Researcher: The target is a TonB C-terminal domain-containing protein from an Acidobacteriota bacterium.

Target sequence: MGDSLFRFAELGEEPLPGELTAPVAVEKVDPAYPPDLIRNGVEGVVMLYAVIHSDGTVGDVRILRGIQDRLDQNARRALEQWRFHPARKNGAPVDLEAVVRIPFKARRLPF

Starting nanobody, numbered sequentially: DVQLQASGGGSVQAGGSLRLSCVASQNPDSFILMGWYRQVPGSQRERVALIYENTATYAGSVEGRFTISRDNAKNSIYLQMNNLKPEDSAVYYCRALLNRAYWGQGTQVTVSS

All structures and binding effects here are computed, not measured.

For the first trial, what happens to binding if I introduce R95P/A101S into the nanobody?

Modeller: Predicted binding stays put, so the start remains the reference. In CDR3, R95 gives up a salt bridge to target E97 and a hydrogen bond to target E10's backbone, while position 101 leaves target A9. Those losses don't explain the unchanged result.

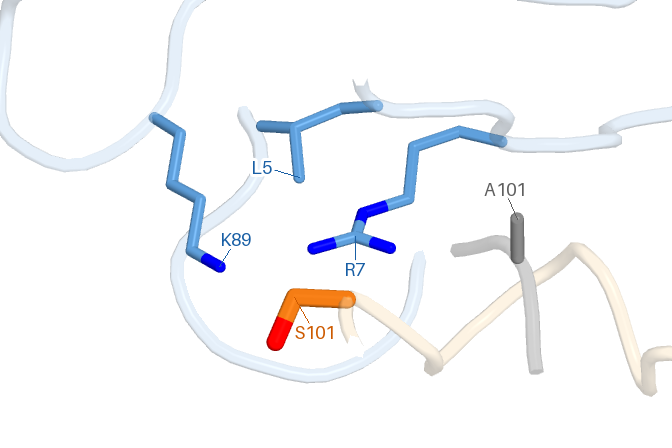
A101S near target L5, R7 and K89, with the old binder laid onto the new pose (old side chain gray, new orange, target residues blue). Each close-up shows one of several predicted models, with close polar atoms joined by dashes; only those that persist from model to model count as bonds in the text.

Researcher: Does L33F/R95Y/R100Y impair binding?

Modeller: Yes, in the prediction. In the reference, CDR1's L33 rests against target L64, R95 pairs with target E97, and R100 is peripheral. The aromatic replacements may be too bulky, but the variant has no reliable pose to check.

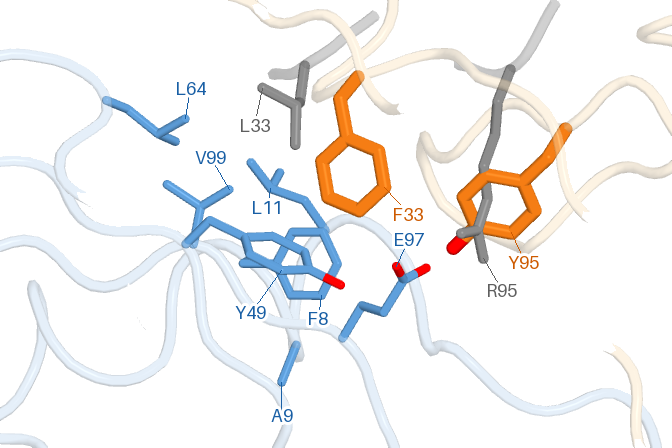
L33F/R95Y among target F8, A9, Y49, L64, E97 and V99.

Researcher: Which direction does binding move with I32V/Y52I/E53T?

Modeller: Downward, as modelled. I32 lay against target R7 and V99. In CDR2, Y52 covered target M47 and L64, and E53 formed a salt bridge with target R65. The new placement is uncertain, though threonine cannot replace that charge.

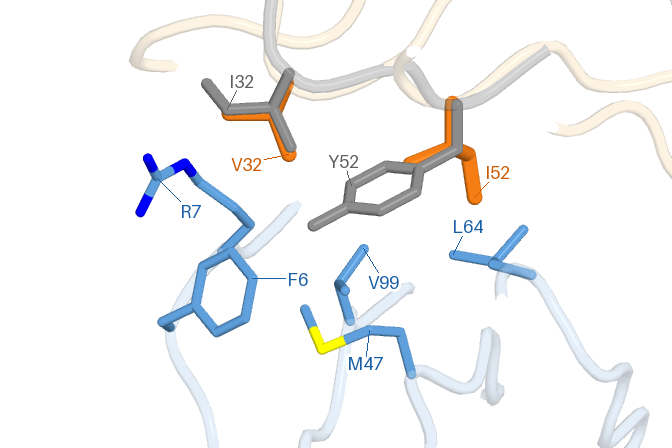
Y52I/I32V laid onto the earlier pose, near target R7, M47, L64 and V99.

Researcher: Suppose Y52E/R95T were present. Would this be a poorer binder?

Modeller: Yes, it is predicted to be poorer, with no dependable pose. Replacing R95 was tolerated in the first trial, so I suspect Y52E, which swaps a ring for a charge beside the hydrophobic M47 and L64 of the target.

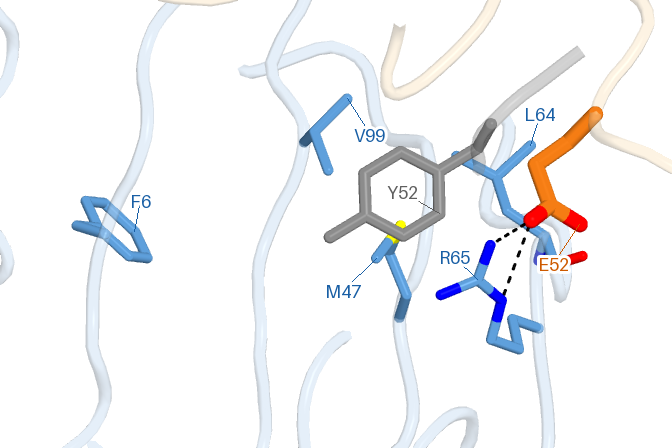
Y52E near target M47, L64 and R65.

Researcher: Your verdict on E53L/L97V: tighter, looser or the same?

Modeller: Looser, by prediction. Leucine cannot keep the salt bridge to target R65, and valine has less reach than L97, which touched target A9. The new contacts are unresolved, and either substitution could be responsible.

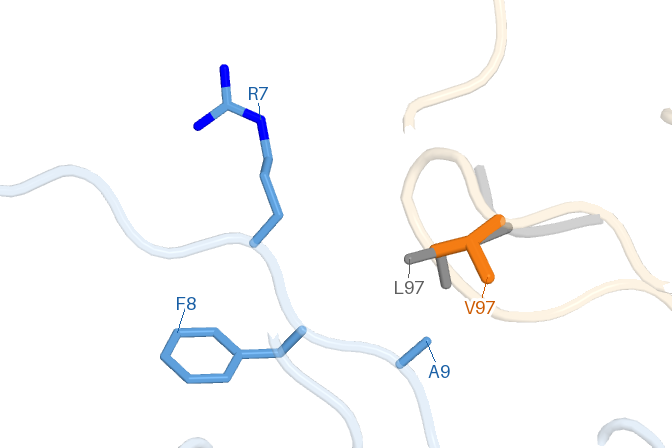
L97V near target R7, F8 and A9.

Researcher: What happens with L50H/T57V?

Modeller: Computed binding stays about level, though an uncertain pose makes that tentative. In CDR2, L50 leaned on target Y49, while T57 only grazed target R62, I63 and L64. The start remains the reference.

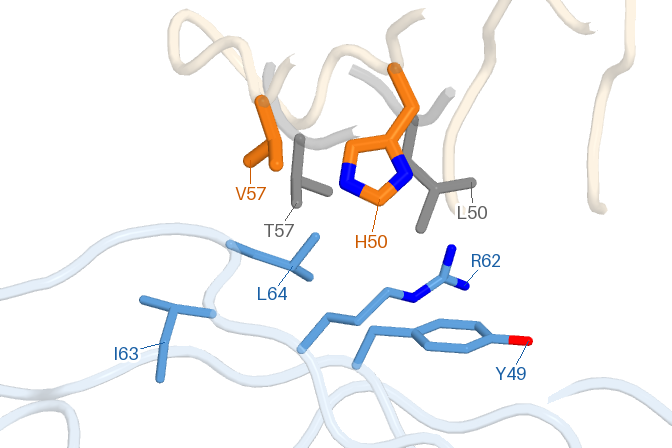
L50H/T57V near target Y49, R62, I63 and L64.

Researcher: Does I32L/T57N/L97D impair binding?

Modeller: No, predicted binding improves, and this becomes the reference. N57 lies against target R62, and its amide hydrogen-bonds to target I63's backbone. That may outweigh the losses as the pose shifts: positions 32 and 97 lose steady contact, Y52 leaves target M47, and T55 releases target L64.

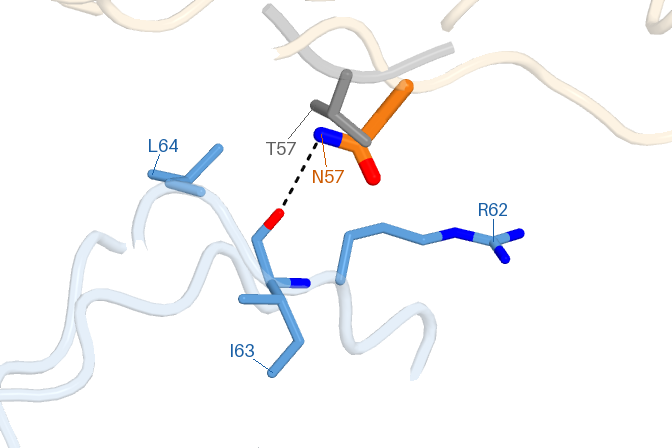
T57N beside target R62, I63 and L64.

Researcher: Which way does binding move with P28I/L32V/N57D?

Modeller: The prediction moves downward. D57 trades the backbone hydrogen bond for a salt bridge with target R62, V32 reaches target R7, and position 28 still has no steady partner. The pose shifts, restoring Y52's and T55's lost contacts. These apparent gains leave the decline unexplained.

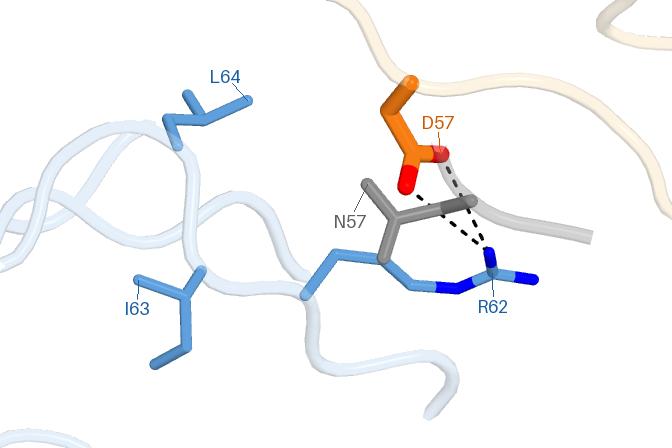
N57D beside target R62, I63 and L64.

Researcher: Would T55N/N57D/A101G make a poorer binder?

Modeller: No, a better one in the model, and all three carry forward. N55 hydrogen-bonds to target L64's backbone, which T55 only brushed, and D57 again pairs with target R62. G101 skims target P15. Framework Q39 and R45 also engage target E13, and L98 meets target R7. Since N57D also appeared in a losing trial, its companions seem to matter.

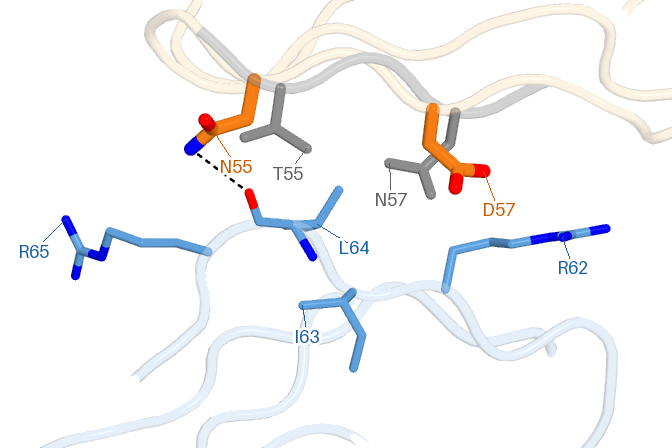
N57D/T55N along target R62, I63, L64 and R65.

Researcher: Tighter, looser or the same with D97M/R100G?

Modeller: Tighter, as computed, making this the reference. The binder's D97 had no steady partner, whereas M97 lies against target A9 and E97. A flexible, uncharged chain plausibly suits that nonpolar and acidic pair. Position 100 stays marginal. L32 gains target V99, while L98 loses target R7 and W103 loses a backbone hydrogen bond to target E13.

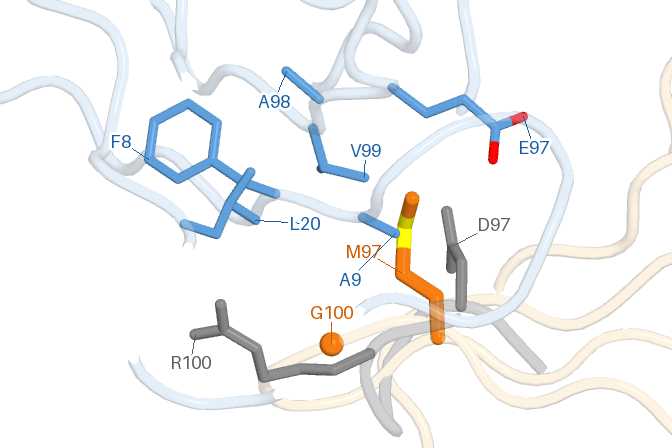
D97M/R100G near target F8, A9, E97 and V99.

Researcher: What happens if I introduce E53I/N55L/N99M?

Modeller: Predicted binding falls sharply, and no trustworthy pose emerges. Hydrocarbon side chains cannot reproduce E53's salt bridge to target R65 or an amide's hydrogen bond from position 55 to target L64. N99 only skimmed target F8, so the CDR2 substitutions are likelier causes.

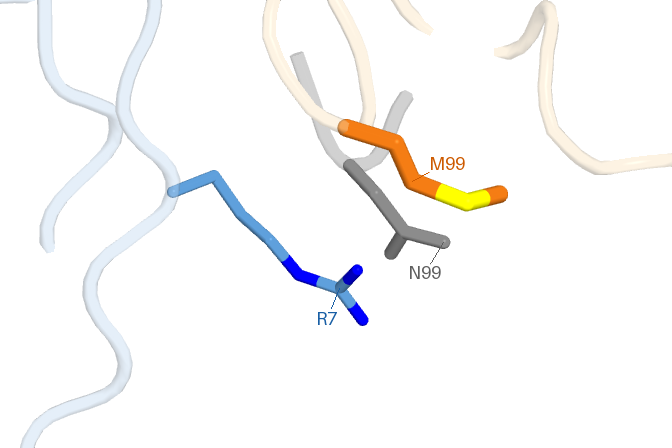
N99M laid onto the earlier pose, near target R7.

Researcher: Does L32V/L98Y impair binding?

Modeller: Yes, modelled binding is impaired. The pose shifts, taking position 32 from target R7 and V99 over to M47 and L64, while Y52 slips from target M47 and R65 toward R62. Y98, like the leucine, makes only glancing contact. The displacement may be the cost.

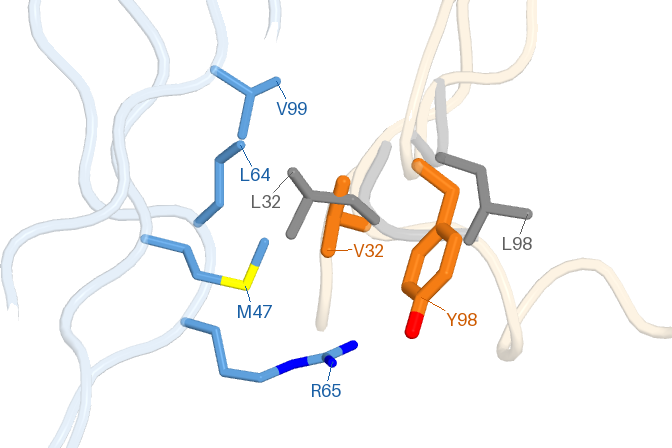
L32V/L98Y with the old binder laid onto the new pose, near target M47, L64, R65 and V99.

Researcher: Which direction with E53W/D57Y?

Modeller: Steeply downward, in the prediction. The two acids paired with target R65 and R62, and both give way to large neutral rings. Lost charge pairing is a reasonable explanation, although the variant cannot be placed reliably.

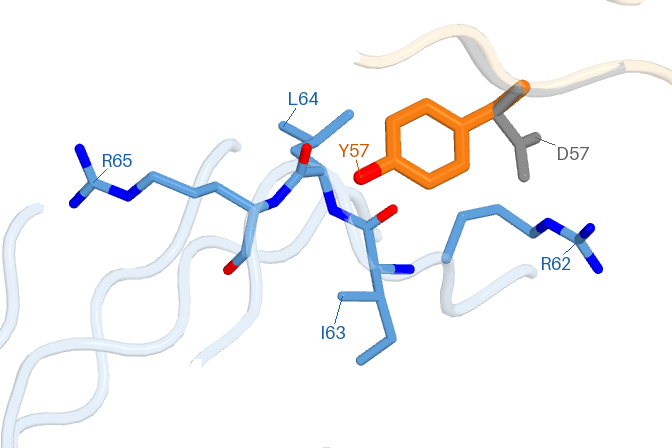
D57Y laid onto the earlier pose, near target R62, I63, L64 and R65.

Researcher: Suppose Y52D/E53L were present. A poorer binder?

Modeller: Yes, a far poorer one is expected, with an unresolved pose. Aspartate lacks the broad surface Y52 spread over target M47, L64 and R65. It keeps an acid nearby, but that apparently cannot make up for losing both the ring and E53's salt bridge.

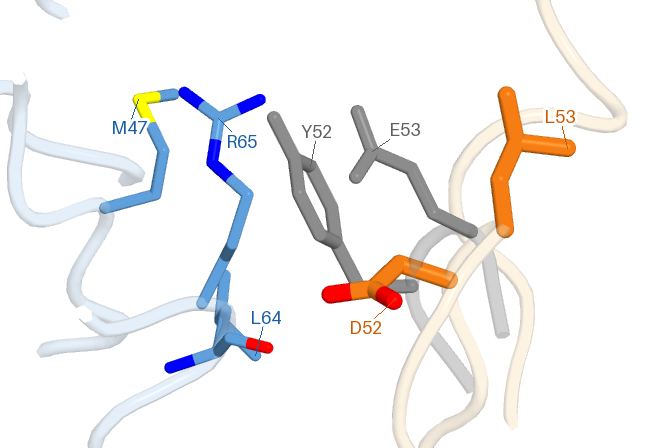
Y52D/E53L laid onto the earlier pose, near target M47, L64 and R65.

Researcher: Your verdict on L33I/L98F?

Modeller: Much looser, by prediction. I33 keeps target Y49 and L64, and F98 still just grazes target R7. But the pose shifts, and Y52 again leaves target M47 and R65 for R62. Both trials with an aromatic at 98 show this slip, suggesting that the ring encourages it.

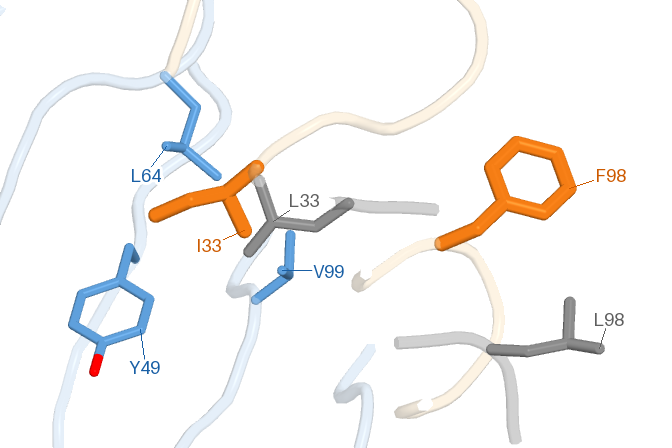
L33I/L98F with target Y49, L64 and V99.

Researcher: What happens with Y52L/N99I/G100R?

Modeller: Computed binding decreases greatly. L52 keeps target M47 and L64 but no longer reaches R65. Positions 99 and 100 remain marginal, near target F8. Tyrosine's reach may matter, though undoing the CDR3 glycine could contribute too.

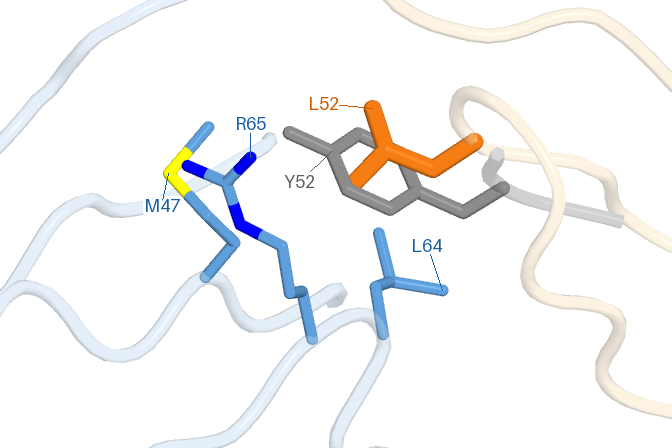
Y52L beside target M47, L64 and R65.

Researcher: Does L32V/A56G impair binding?

Modeller: No, predicted binding improves, and this becomes the reference. V32 keeps target R7 and V99 and adds F6. M97 gains target R7, though Y37 loses its packing against target E97. Position 56 makes no steady contact either way. Valine at 32 also appeared in losing trials, so any benefit probably depends on context, perhaps on glycine freeing CDR2.

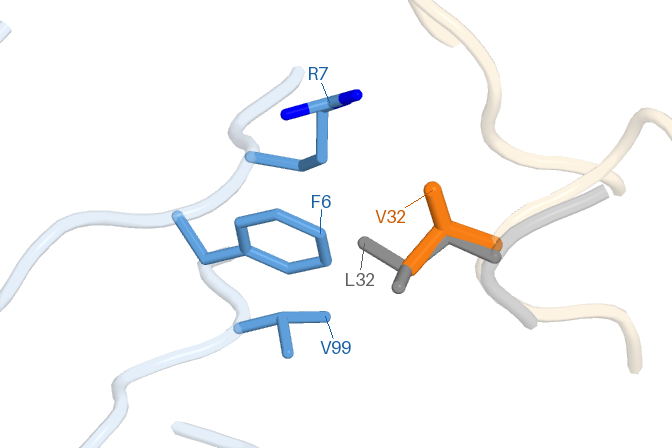
L32V beside target F6, R7 and V99.

Researcher: Which way does binding move with E53D/Y58L?

Modeller: Far downward, as modelled. D53 keeps the salt bridge to target R65, but L58 loses the backbone hydrogen bond Y58 made with target R62. The pose shifts, and despite some new contacts, V32, L33 and Q39 lose target F6, Y49 and E13, respectively.

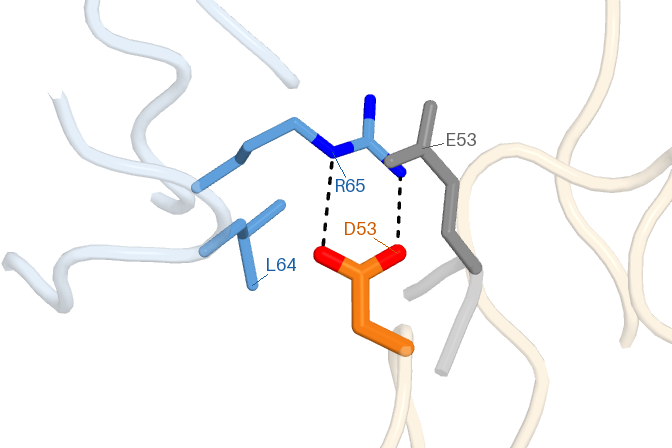
E53D near target L64 and R65.

Researcher: Would L50S/E53D make a poorer binder?

Modeller: Yes, a much poorer one is predicted. Small, polar S50 loses leucine's contact with target Y49, while D53 still pairs with target R65. Both E53D trials fare badly, so glutamate's length may matter, but neither isolates it.

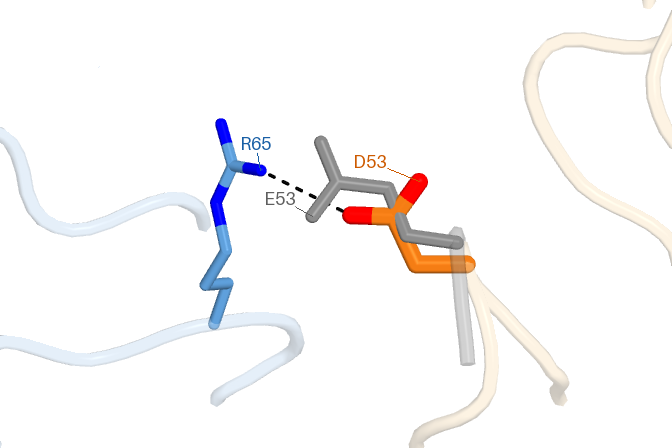
E53D beside target R65.

Researcher: Which design is best overall?

Modeller: The reference set by L32V/A56G, which differs from the start by I32V/T55N/A56G/T57D/L97M/R100G/A101G. It is predicted to bind far better than the start, with moderate confidence in the interface.

Final sequence: DVQLQASGGGSVQAGGSLRLSCVASQNPDSFVLMGWYRQVPGSQRERVALIYENNGDYAGSVEGRFTISRDNAKNSIYLQMNNLKPEDSAVYYCRAMLNGGYWGQGTQVTVSS

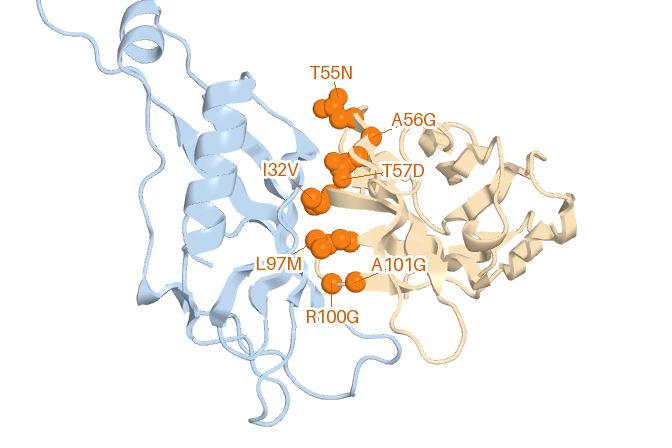
The final complex, with the target pale blue, the binder pale orange and side chains that differ from the start as orange spheres.

Researcher: What does this target want from a binder?

Modeller: The predictions favor a CDR2 matched to the target strand from R62 to R65. That means glutamate at 53 and aspartate at 57 facing the arginines, asparagine at 55 and Y58 making backbone hydrogen bonds, and tyrosine at 52 covering target M47, L64 and R65.

Alongside, they favor aliphatic side chains: V32 against target F6, R7 and V99, L33 and L50 against target Y49, and M97 along target R7 to A9. Framework Y37, Q39 and R47 add polar links to target E97, E13 and D60. R95 also pairs with target E97 but appears replaceable.

They disfavor replacing Y52 or E53, aromatics at 98, and combinations that strip CDR2 of its polar contacts. Because every substitution came with others, these preferences are inferences from groups.